User: A lone tryptophan marks one end of a largely helical site on the DUF86 domain-containing protein from Halobacteria. I want to understand what a minibinder needs there.

The target sequence is: MFENAIQACSDLAQHIATRDFGYDGSTAKEAVRVLYREGVIEEQTMTTLVAAVGFRNVLAHEYGHVDVEEVYETLQTGLTVYDTYSRQIASWVRDE

The starting binder is: MKELKIIFKEWKELEKEVDKLAKKKGKKLKKDPKVSKKELRKFERGVLIMKLQKRIALYRGIKSFLETGSIKEARELRKEFKKNFNKFLAQ

A model of the two together, with the target as the first chain:
């Protein structure tokens, strides 16, 4: 089963929140908020990711009927936030 | 679309390789008494970061194909990711 980008962002948030900041909850939204509270990610990144929870898996279409316009729109709206999040995490990891 | 299927096939093979190598090294690190809990956590975090970066690279490759009709950038991004992942594993 192909992992979507929002699930990858959530897994990383839960790992860091749990292991570095004592987060003991279970929701991806709260883990992302913990990252913002602790200075790992910026406010806009947190806000956009929290709103994106539940985002449809674009790769779910790859085995059946592929809607090229839906795929392209999903890529257009999501890539910037995923890239920004990844860079903020990597910078935080490097500086710690 | 024939080209999109090629991209997905090549990236699915990469995903299998990434999962296999990450699991193998993770098991080795967990069994090694010389590896601290901090070192294992750093490795696990690095794997998650690499998996996110893999997904971003795939999405960029698909976007490039949809914009240009060519899978060349998807293949270059796959090669670049594989190089970076091997470097990460060697640390």
């Amino acid at each position: 089963m192909f992992e979507n980008a929002i699930q990858a962002c959530s897994d990383l948030a839960q790992h860091i929140a749990t292991r570095d900041f004592g987060y003991d909850g279970s929701t991806a939204k709260e883990a992302v908020r913990v990252l913002y509270r602790e200075g790992v990610i910026e406010e806009q990144t947190m806000t956009t990711l929290v709103a994106a929870v539940g985002f449809r898996n674009v790769l779910a279409h790859e085995y059946g009927h592929v809607d090229v316009e839906e795929v392209y729109e999903t890529l257009q709206t999501g890539l910037t936030v995923y890239d920004t999040y990844s860079r903020q995490i990597a910078s935080w990891v490097r500086d710690e | 679309m024939k080209e999109l299927k090629i991209i997905f096939k090549e990236w699915k093979e990469l995903e299998k390789e990434v999962d296999k190598l990450a699991k193998k090294k993770g098991k080795k690190l967990k069994k090694d008494p010389k590896v601290s809990k901090k070192e294992l956590r750093k490795f696990e975090r690095g794997v998650l970061i690499m998996k996110l970066q893999k997904r971003i690279a795939l999405y960029r490759g698909i976007k490039s194909f949809l914009e240009t009709g060519s899978i060349k950038e998807a293949r270059e991004l796959r090669k670049e990711f594989k190089k970076n992942f091997n470097k990460f594993l060697a640390q």

How do they fit together?

Advisor: The binder's second helix supplies most of the interface, running from the target's Trp92 and Asp20, past Leu12 and Tyr82, to Tyr72. Its first helix adds a small patch alongside. All structures and outcomes here are computed rather than measured, with each change in binding reflecting how a structure predictor rates that variant's interface. Each step is compared with the incumbent, the best design so far.

User: What happens with glutamine 53 to histidine plus tyrosine 59 to tryptophan, both in the second helix?

Advisor: The modelled interaction gets weaker, so the start remains the incumbent. There, Gln53 hydrogen-bonds to the target's Ser86, while Tyr59 lies against the target's Ala5, Leu75, Leu79 and Tyr82. The variant cannot be placed reliably. Larger rings may crowd the surface, but neither mutation can be blamed alone.

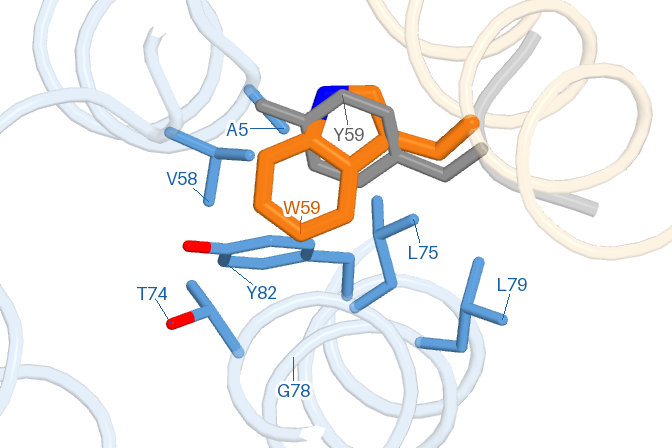
Tyrosine 59 to tryptophan, with the old side chain gray, the new one orange and target residues, including Ala5, Leu75 and Tyr82, blue. These views use one predicted model apiece and draw its polar contacts as dashes; the text goes by what most predictions agree on, which may be fewer bonds.

User: What about phenylalanine 8 to glutamine, in the first helix?

Advisor: It makes the modelled interaction much stronger, and this variant becomes the incumbent. Phe8 rests on the target's Leu59 and Glu62, whereas Gln8 only grazes the target's Phe2. Elsewhere, binder Arg45 gains a salt bridge to target Glu96 and binder Lys63 reaches target Tyr72, though hydrogen bonds to the target's Tyr63 and Glu3 disappear. Removing the ring may let the second helix settle more favorably.

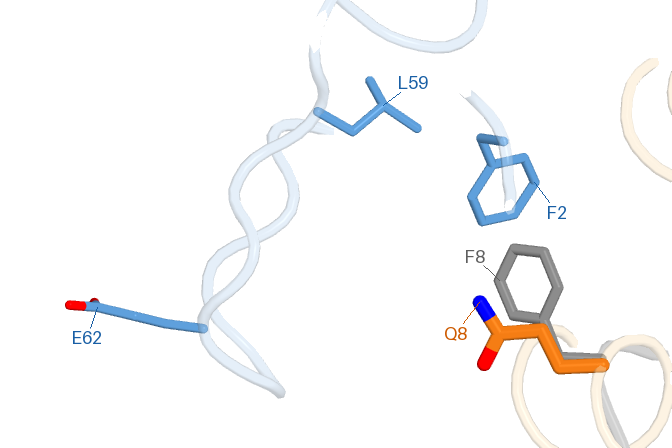
Phenylalanine 8 to glutamine, beside the target's Phe2, Leu59 and Glu62.

User: And taking that glutamine 8 to arginine?

Advisor: The modelled interaction is about the same, so Gln8 stays. Arginine trades the glancing contact with target Phe2 for a salt bridge with target Glu62. An ion pair at the rim may add little because water competes for both charges.

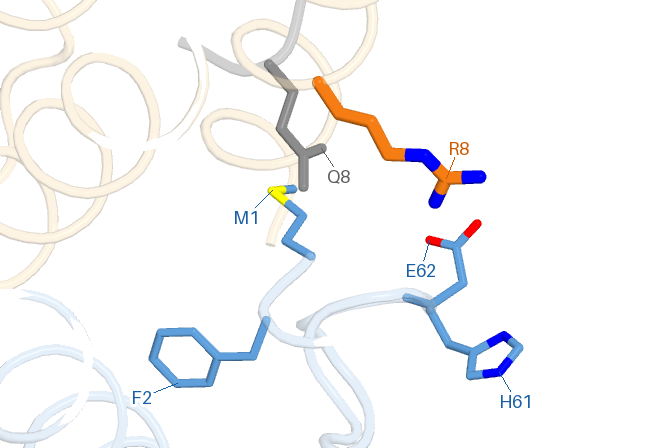
Glutamine 8 to arginine, near the target's Phe2, His61 and Glu62.

User: How does glutamate 15 to phenylalanine fare together with arginine 45 to phenylalanine?

Advisor: This step leaves the modelled interaction much weaker. Glu15, in the first helix, has no steady partner, but Arg45, in the second, lies against the target's Ile16, Trp92 and Val93 and pairs with its Asp20 and Glu96. No dependable arrangement emerges for the variant. Losing those salt bridges is a plausible cause, though the mutations are not separated.

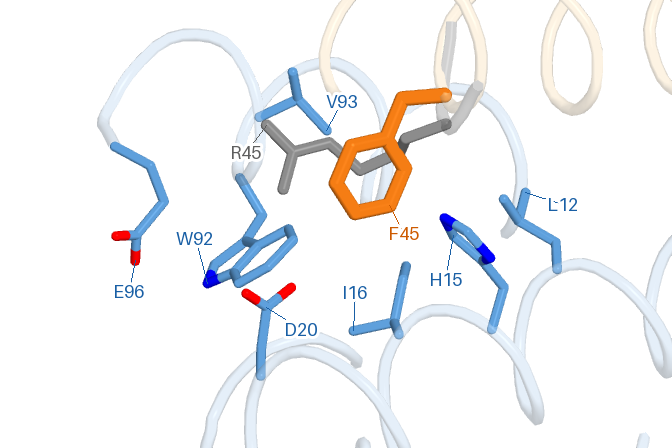
Arginine 45 to phenylalanine, with the target's Asp20, Trp92, Val93 and Glu96.

User: What about glutamate 15 to tyrosine with tyrosine 59 to lysine?

Advisor: The modelled interaction weakens sharply, and the binder's position becomes uncertain. Binder Glu15 has no lasting contact to lose, whereas the incumbent's Tyr59 covers the target's Leu75, Leu79 and Tyr82 and hydrogen-bonds to its Ala5 backbone. A charge on that oily patch is probably costly, although the new Tyr15 could contribute.

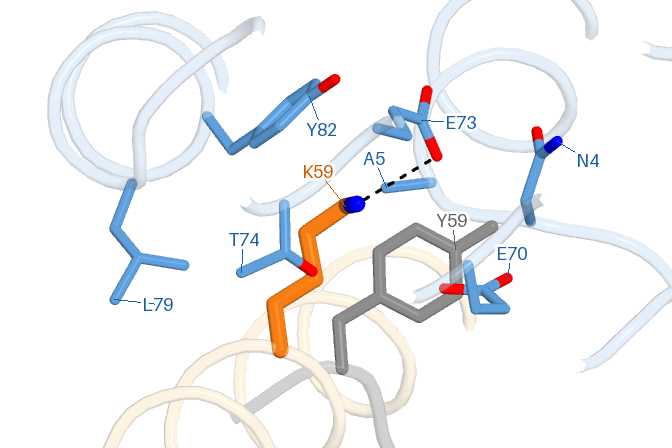
Tyrosine 59 to lysine, near the target's Ala5, Leu79 and Tyr82.

User: Farther along the second helix, what does leucine 66 to threonine do?

Advisor: A much weaker modelled interaction results. Leu66 leans on the target's Tyr72, and with threonine there is no trustworthy placement. The shorter, more polar side chain probably cannot cover that ring as leucine does.

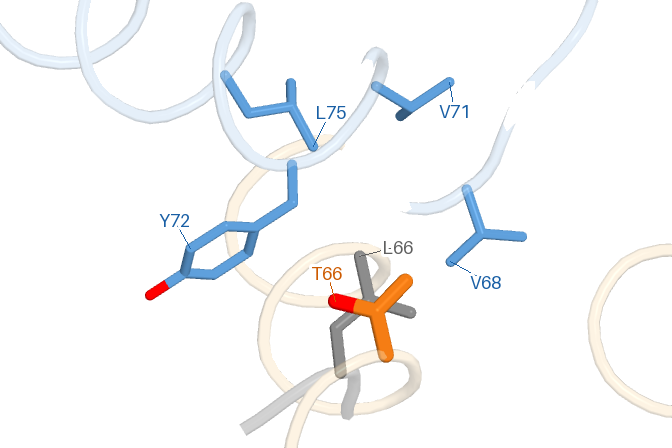
Leucine 66 to threonine, beside the target's Val68, Val71 and Tyr72.

User: And arginine 60 to asparagine, in the same helix?

Advisor: The modelled interaction gets weaker. Both side chains touch the target's Leu79, but only arginine forms a salt bridge with its Asp83. That pairing seems to outweigh arginine's closeness to the target's positive Arg87. Binder Arg45 also loses touch with target Ile16 and Trp92.

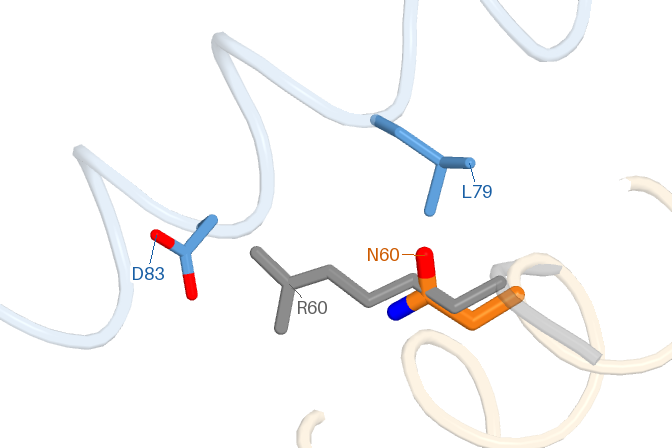
Arginine 60 to asparagine, with the target's Leu79 and Asp83.

User: What comes of isoleucine 62 to valine nearby?

Advisor: It weakens the modelled interaction. Valine keeps isoleucine's contact with the target's Leu75 and adds its Phe2, while binder Ile49 and Leu58 gain contacts too. The contacts do not explain this decline.

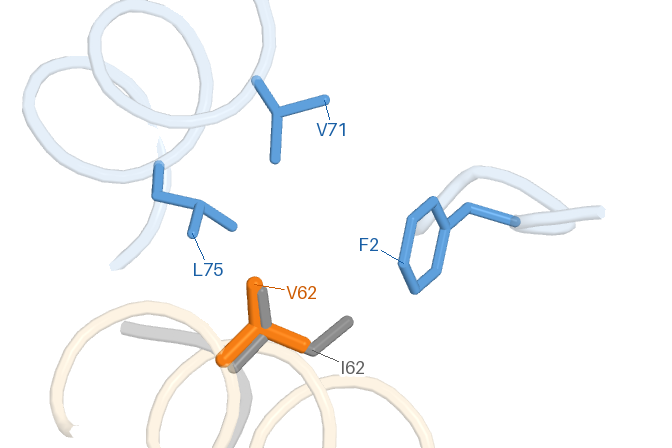
Isoleucine 62 to valine, near the target's Phe2, Val71 and Leu75.

User: How about its neighbor, lysine 63 to phenylalanine?

Advisor: The modelled interaction becomes far weaker. Lys63 lies along the target's Tyr72 and Gln76, while the variant has no clear docking position. A rigid, nonpolar ring may suit this partly polar spot less than a flexible chain with a charged tip.

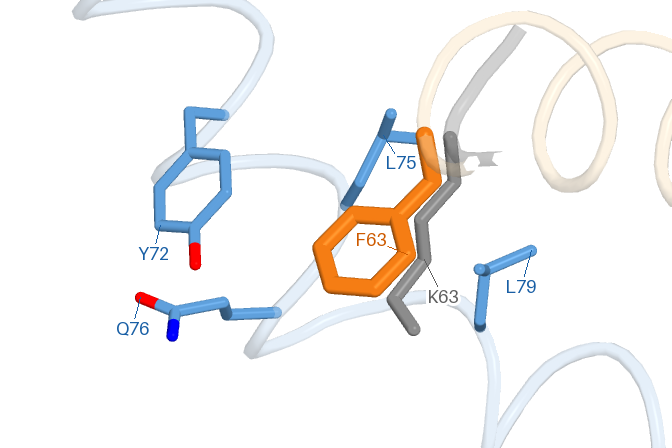
Lysine 63 to phenylalanine, beside the target's Tyr72, Gln76 and Leu79.

User: Suppose the second helix takes both leucine 52 to valine and isoleucine 62 to asparagine?

Advisor: Then the modelled interaction is much weaker, and the complex cannot be predicted with confidence. Leu52 normally nestles among the target's Ala8, Cys9, Tyr85 and Ser86, and binder Ile62 meets target Leu75. Shortening one and making the other polar probably erodes the hydrophobic packing, with each mutation's share unknown.

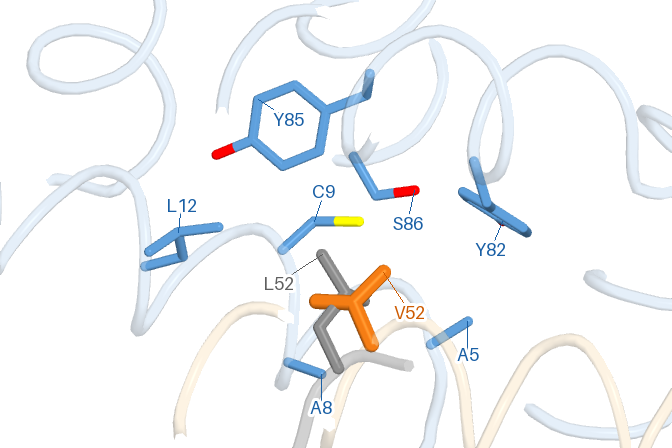
Leucine 52 to valine, among the target's Ala8, Cys9, Tyr85 and Ser86.

User: What about isoleucine 49 to leucine with tyrosine 59 to leucine, along that same face?

Advisor: The modelled interaction holds roughly level, and the incumbent stays. Leu49 keeps the target's Leu12 and Ile89 and adds its Ser86 and Ala90. Binder Leu59 loses target Ala5, hydrogen bond included, but retains Leu75, Leu79 and Tyr82 and picks up Phe2. A gain and a loss may cancel, or both mutations may be neutral.

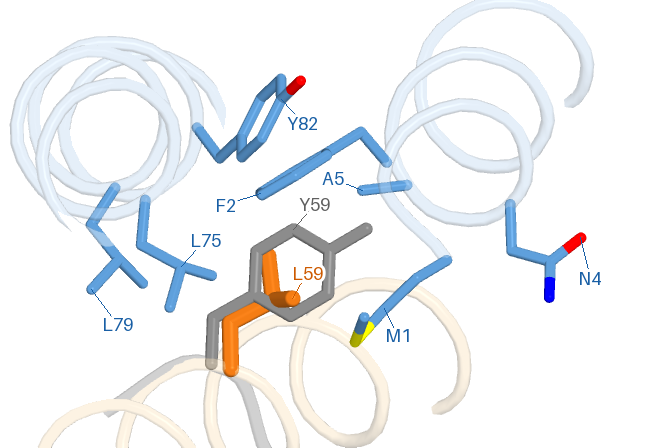
Tyrosine 59 to leucine, with the target's Phe2, Leu75, Leu79 and Tyr82.

User: And leucine 48 to arginine with arginine 55 to lysine, also in the second helix?

Advisor: Together they make the modelled interaction far weaker. Leu48 sits against the target's Asp11, Leu12 and His15; arginine loses Asp11 rather than pairing with it. Binder position 55 moves from target Asn4 to Glu3 and Ala5, hydrogen-bonding to the Glu3 backbone. A charge beside target Leu12 may be the trouble, but this step does not isolate it.

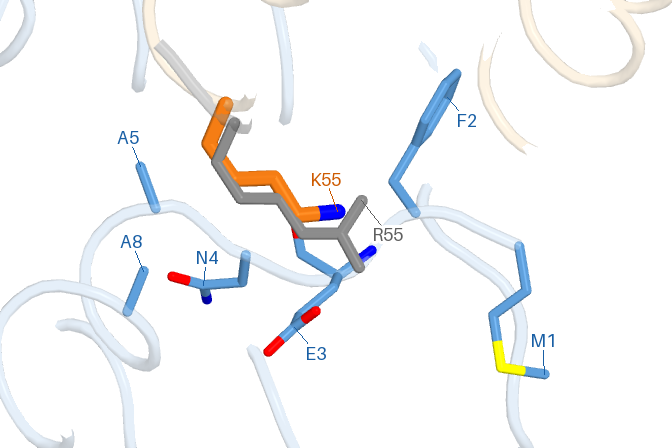
Arginine 55 to lysine, near the target's Glu3, Asn4 and Ala5.

User: What does isoleucine 49 to phenylalanine do?

Advisor: The modelled interaction gets much stronger, and Phe49 joins Gln8 in the incumbent. The ring keeps the target's Leu12 and Ile89 and extends to its Ser86 and Ala90. Leucine reaches those same residues, so the advantage may lie in a broader, flatter surface. Binder Glu44 also meets target His15, and binder Arg55 regains its hydrogen bond to the target's Glu3 backbone.

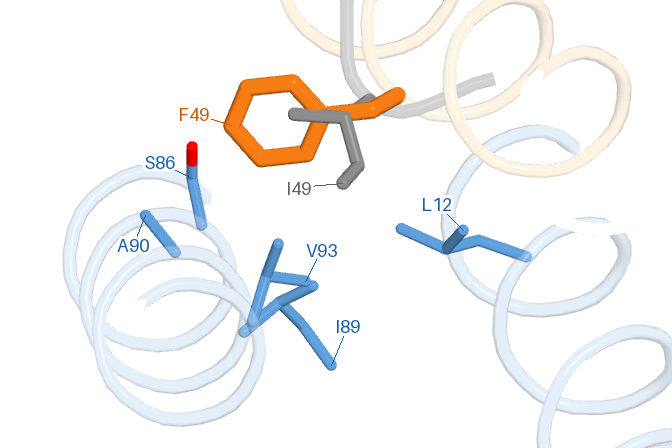
Isoleucine 49 to phenylalanine, among the target's Leu12, Ser86, Ile89 and Ala90.

User: And phenylalanine 49 to lysine?

Advisor: That greatly weakens the modelled interaction, so Phe49 stays. Of the ring's target partners, lysine keeps only Ala90, and binder Gln53 loses its hydrogen bond to target Ser86. A salt bridge gained between binder Arg41 and target Asp20 does not compensate. This patch appears to need nonpolar bulk.

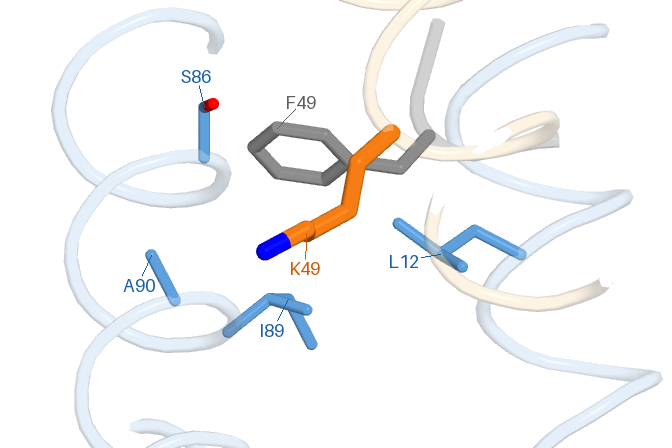
Phenylalanine 49 to lysine, beside the target's Leu12, Ile89 and Ala90.

User: How does arginine 55 to histidine fare with tyrosine 59 to glutamine?

Advisor: The modelled interaction strengthens, and both mutations enter the incumbent. His55 keeps the target's Asn4 and Ala5 but gives up its Phe2 and Glu3. Gln59 loses the target's Ala5, holds its Leu75, Leu79 and Tyr82, and adds its Phe2. With hydrogen bonds lost, the contacts offer no clear explanation. Smaller side chains may fit more easily, but the credit belongs to the pair.

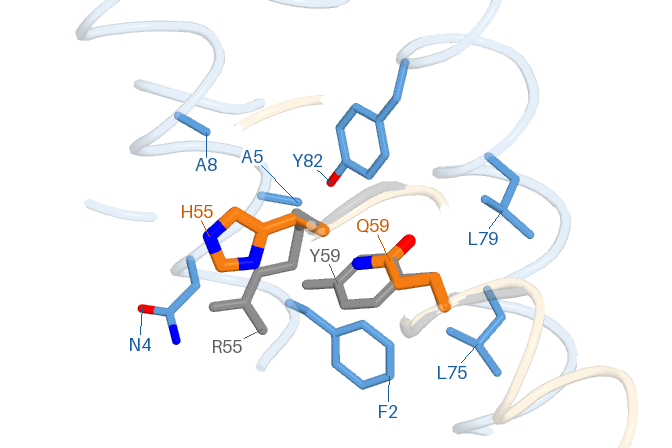
Tyrosine 59 to glutamine and arginine 55 to histidine, with the target's Phe2, Asn4, Ala5 and Tyr82.

User: What happens with leucine 52 to glutamate?

Advisor: The modelled interaction turns much weaker. Glutamate keeps the target's Cys9 and Tyr85, loses its Ala8 and hydrogen-bonds to its Ser86. That bond probably cannot repay the cost of stripping water from a charge in the middle of the interface.

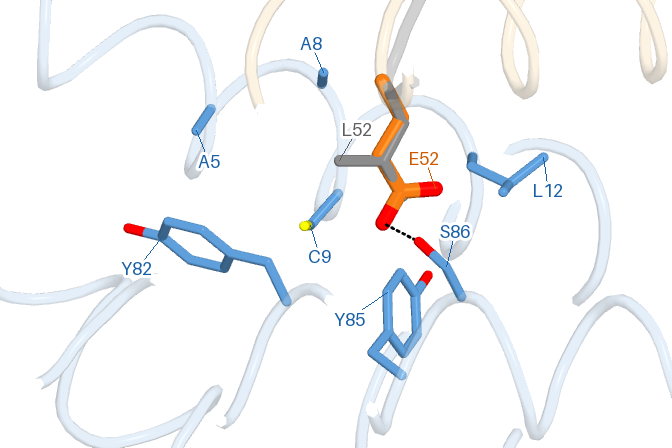
Leucine 52 to glutamate, among the target's Ala8, Cys9, Tyr85 and Ser86.

User: And lysine 63 to arginine?

Advisor: The modelled interaction is essentially unchanged, so Lys63 stays. Arginine preserves contact with the target's Tyr72 and Gln76, adds a hydrogen bond to Gln76 and reaches its Leu79. Either long, positive side chain seems adequate.

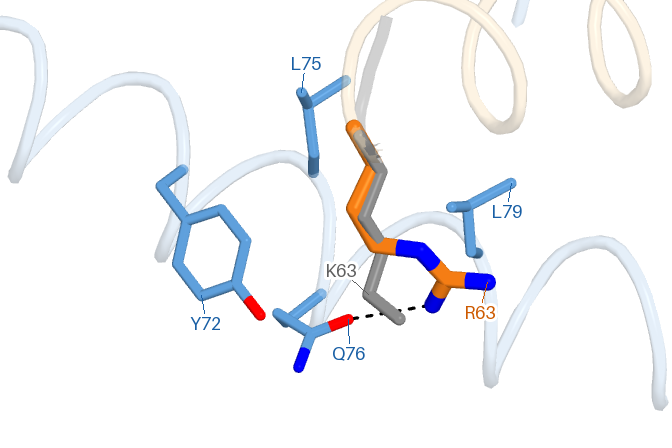
Lysine 63 to arginine, near the target's Tyr72, Gln76 and Leu79.

User: Which design ranks highest overall, and what does this target want?

Advisor: The best combines phenylalanine 8 to glutamine, isoleucine 49 to phenylalanine, arginine 55 to histidine and tyrosine 59 to glutamine. Its interface is confidently predicted, and its modelled interaction is much stronger than the start's.

Its sequence is: MKELKIIQKEWKELEKEVDKLAKKKGKKLKKDPKVSKKELRKFERGVLFMKLQKHIALQRGIKSFLETGSIKEARELRKEFKKNFNKFLAQ

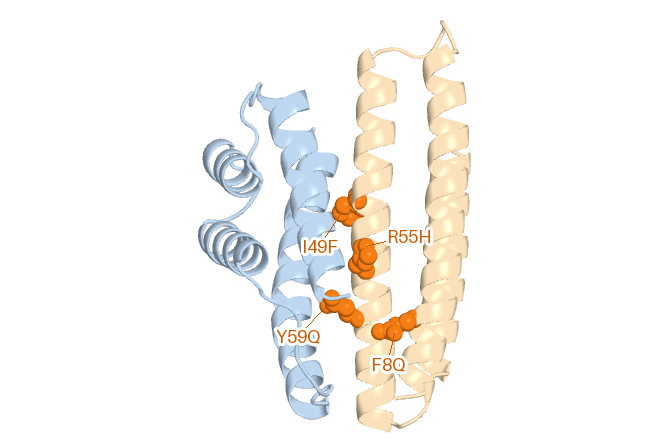
The whole final complex, with the target pale blue, the binder pale orange and side chains that differ from the start as orange spheres.

The predictions favor a long helix with a nonpolar center: binder Leu48 over target Leu12, Phe49 on target Ile89, and Leu52 against target Cys9 and Tyr85. Binder Ile56, Ile62 and Leu66 continue that stripe across the target's Tyr82, Leu75 and Tyr72.

Around it, they favor long, positive side chains on the binder: Arg45 by target Trp92 and Glu96, Arg60 by target Asp83, and lysine or arginine at 63. Binder position 8 does better with glutamine or arginine than with phenylalanine, and 59 needs no ring, with Gln59 and His55 favored as a pair.

They argue against charge at binder positions 49 and 52, shorter side chains at 60, 62 and 66, and phenylalanine at 63. Less certainly, since the evidence comes from paired mutations, they also disfavor losing Arg45 or putting a positive charge at 48 or 59.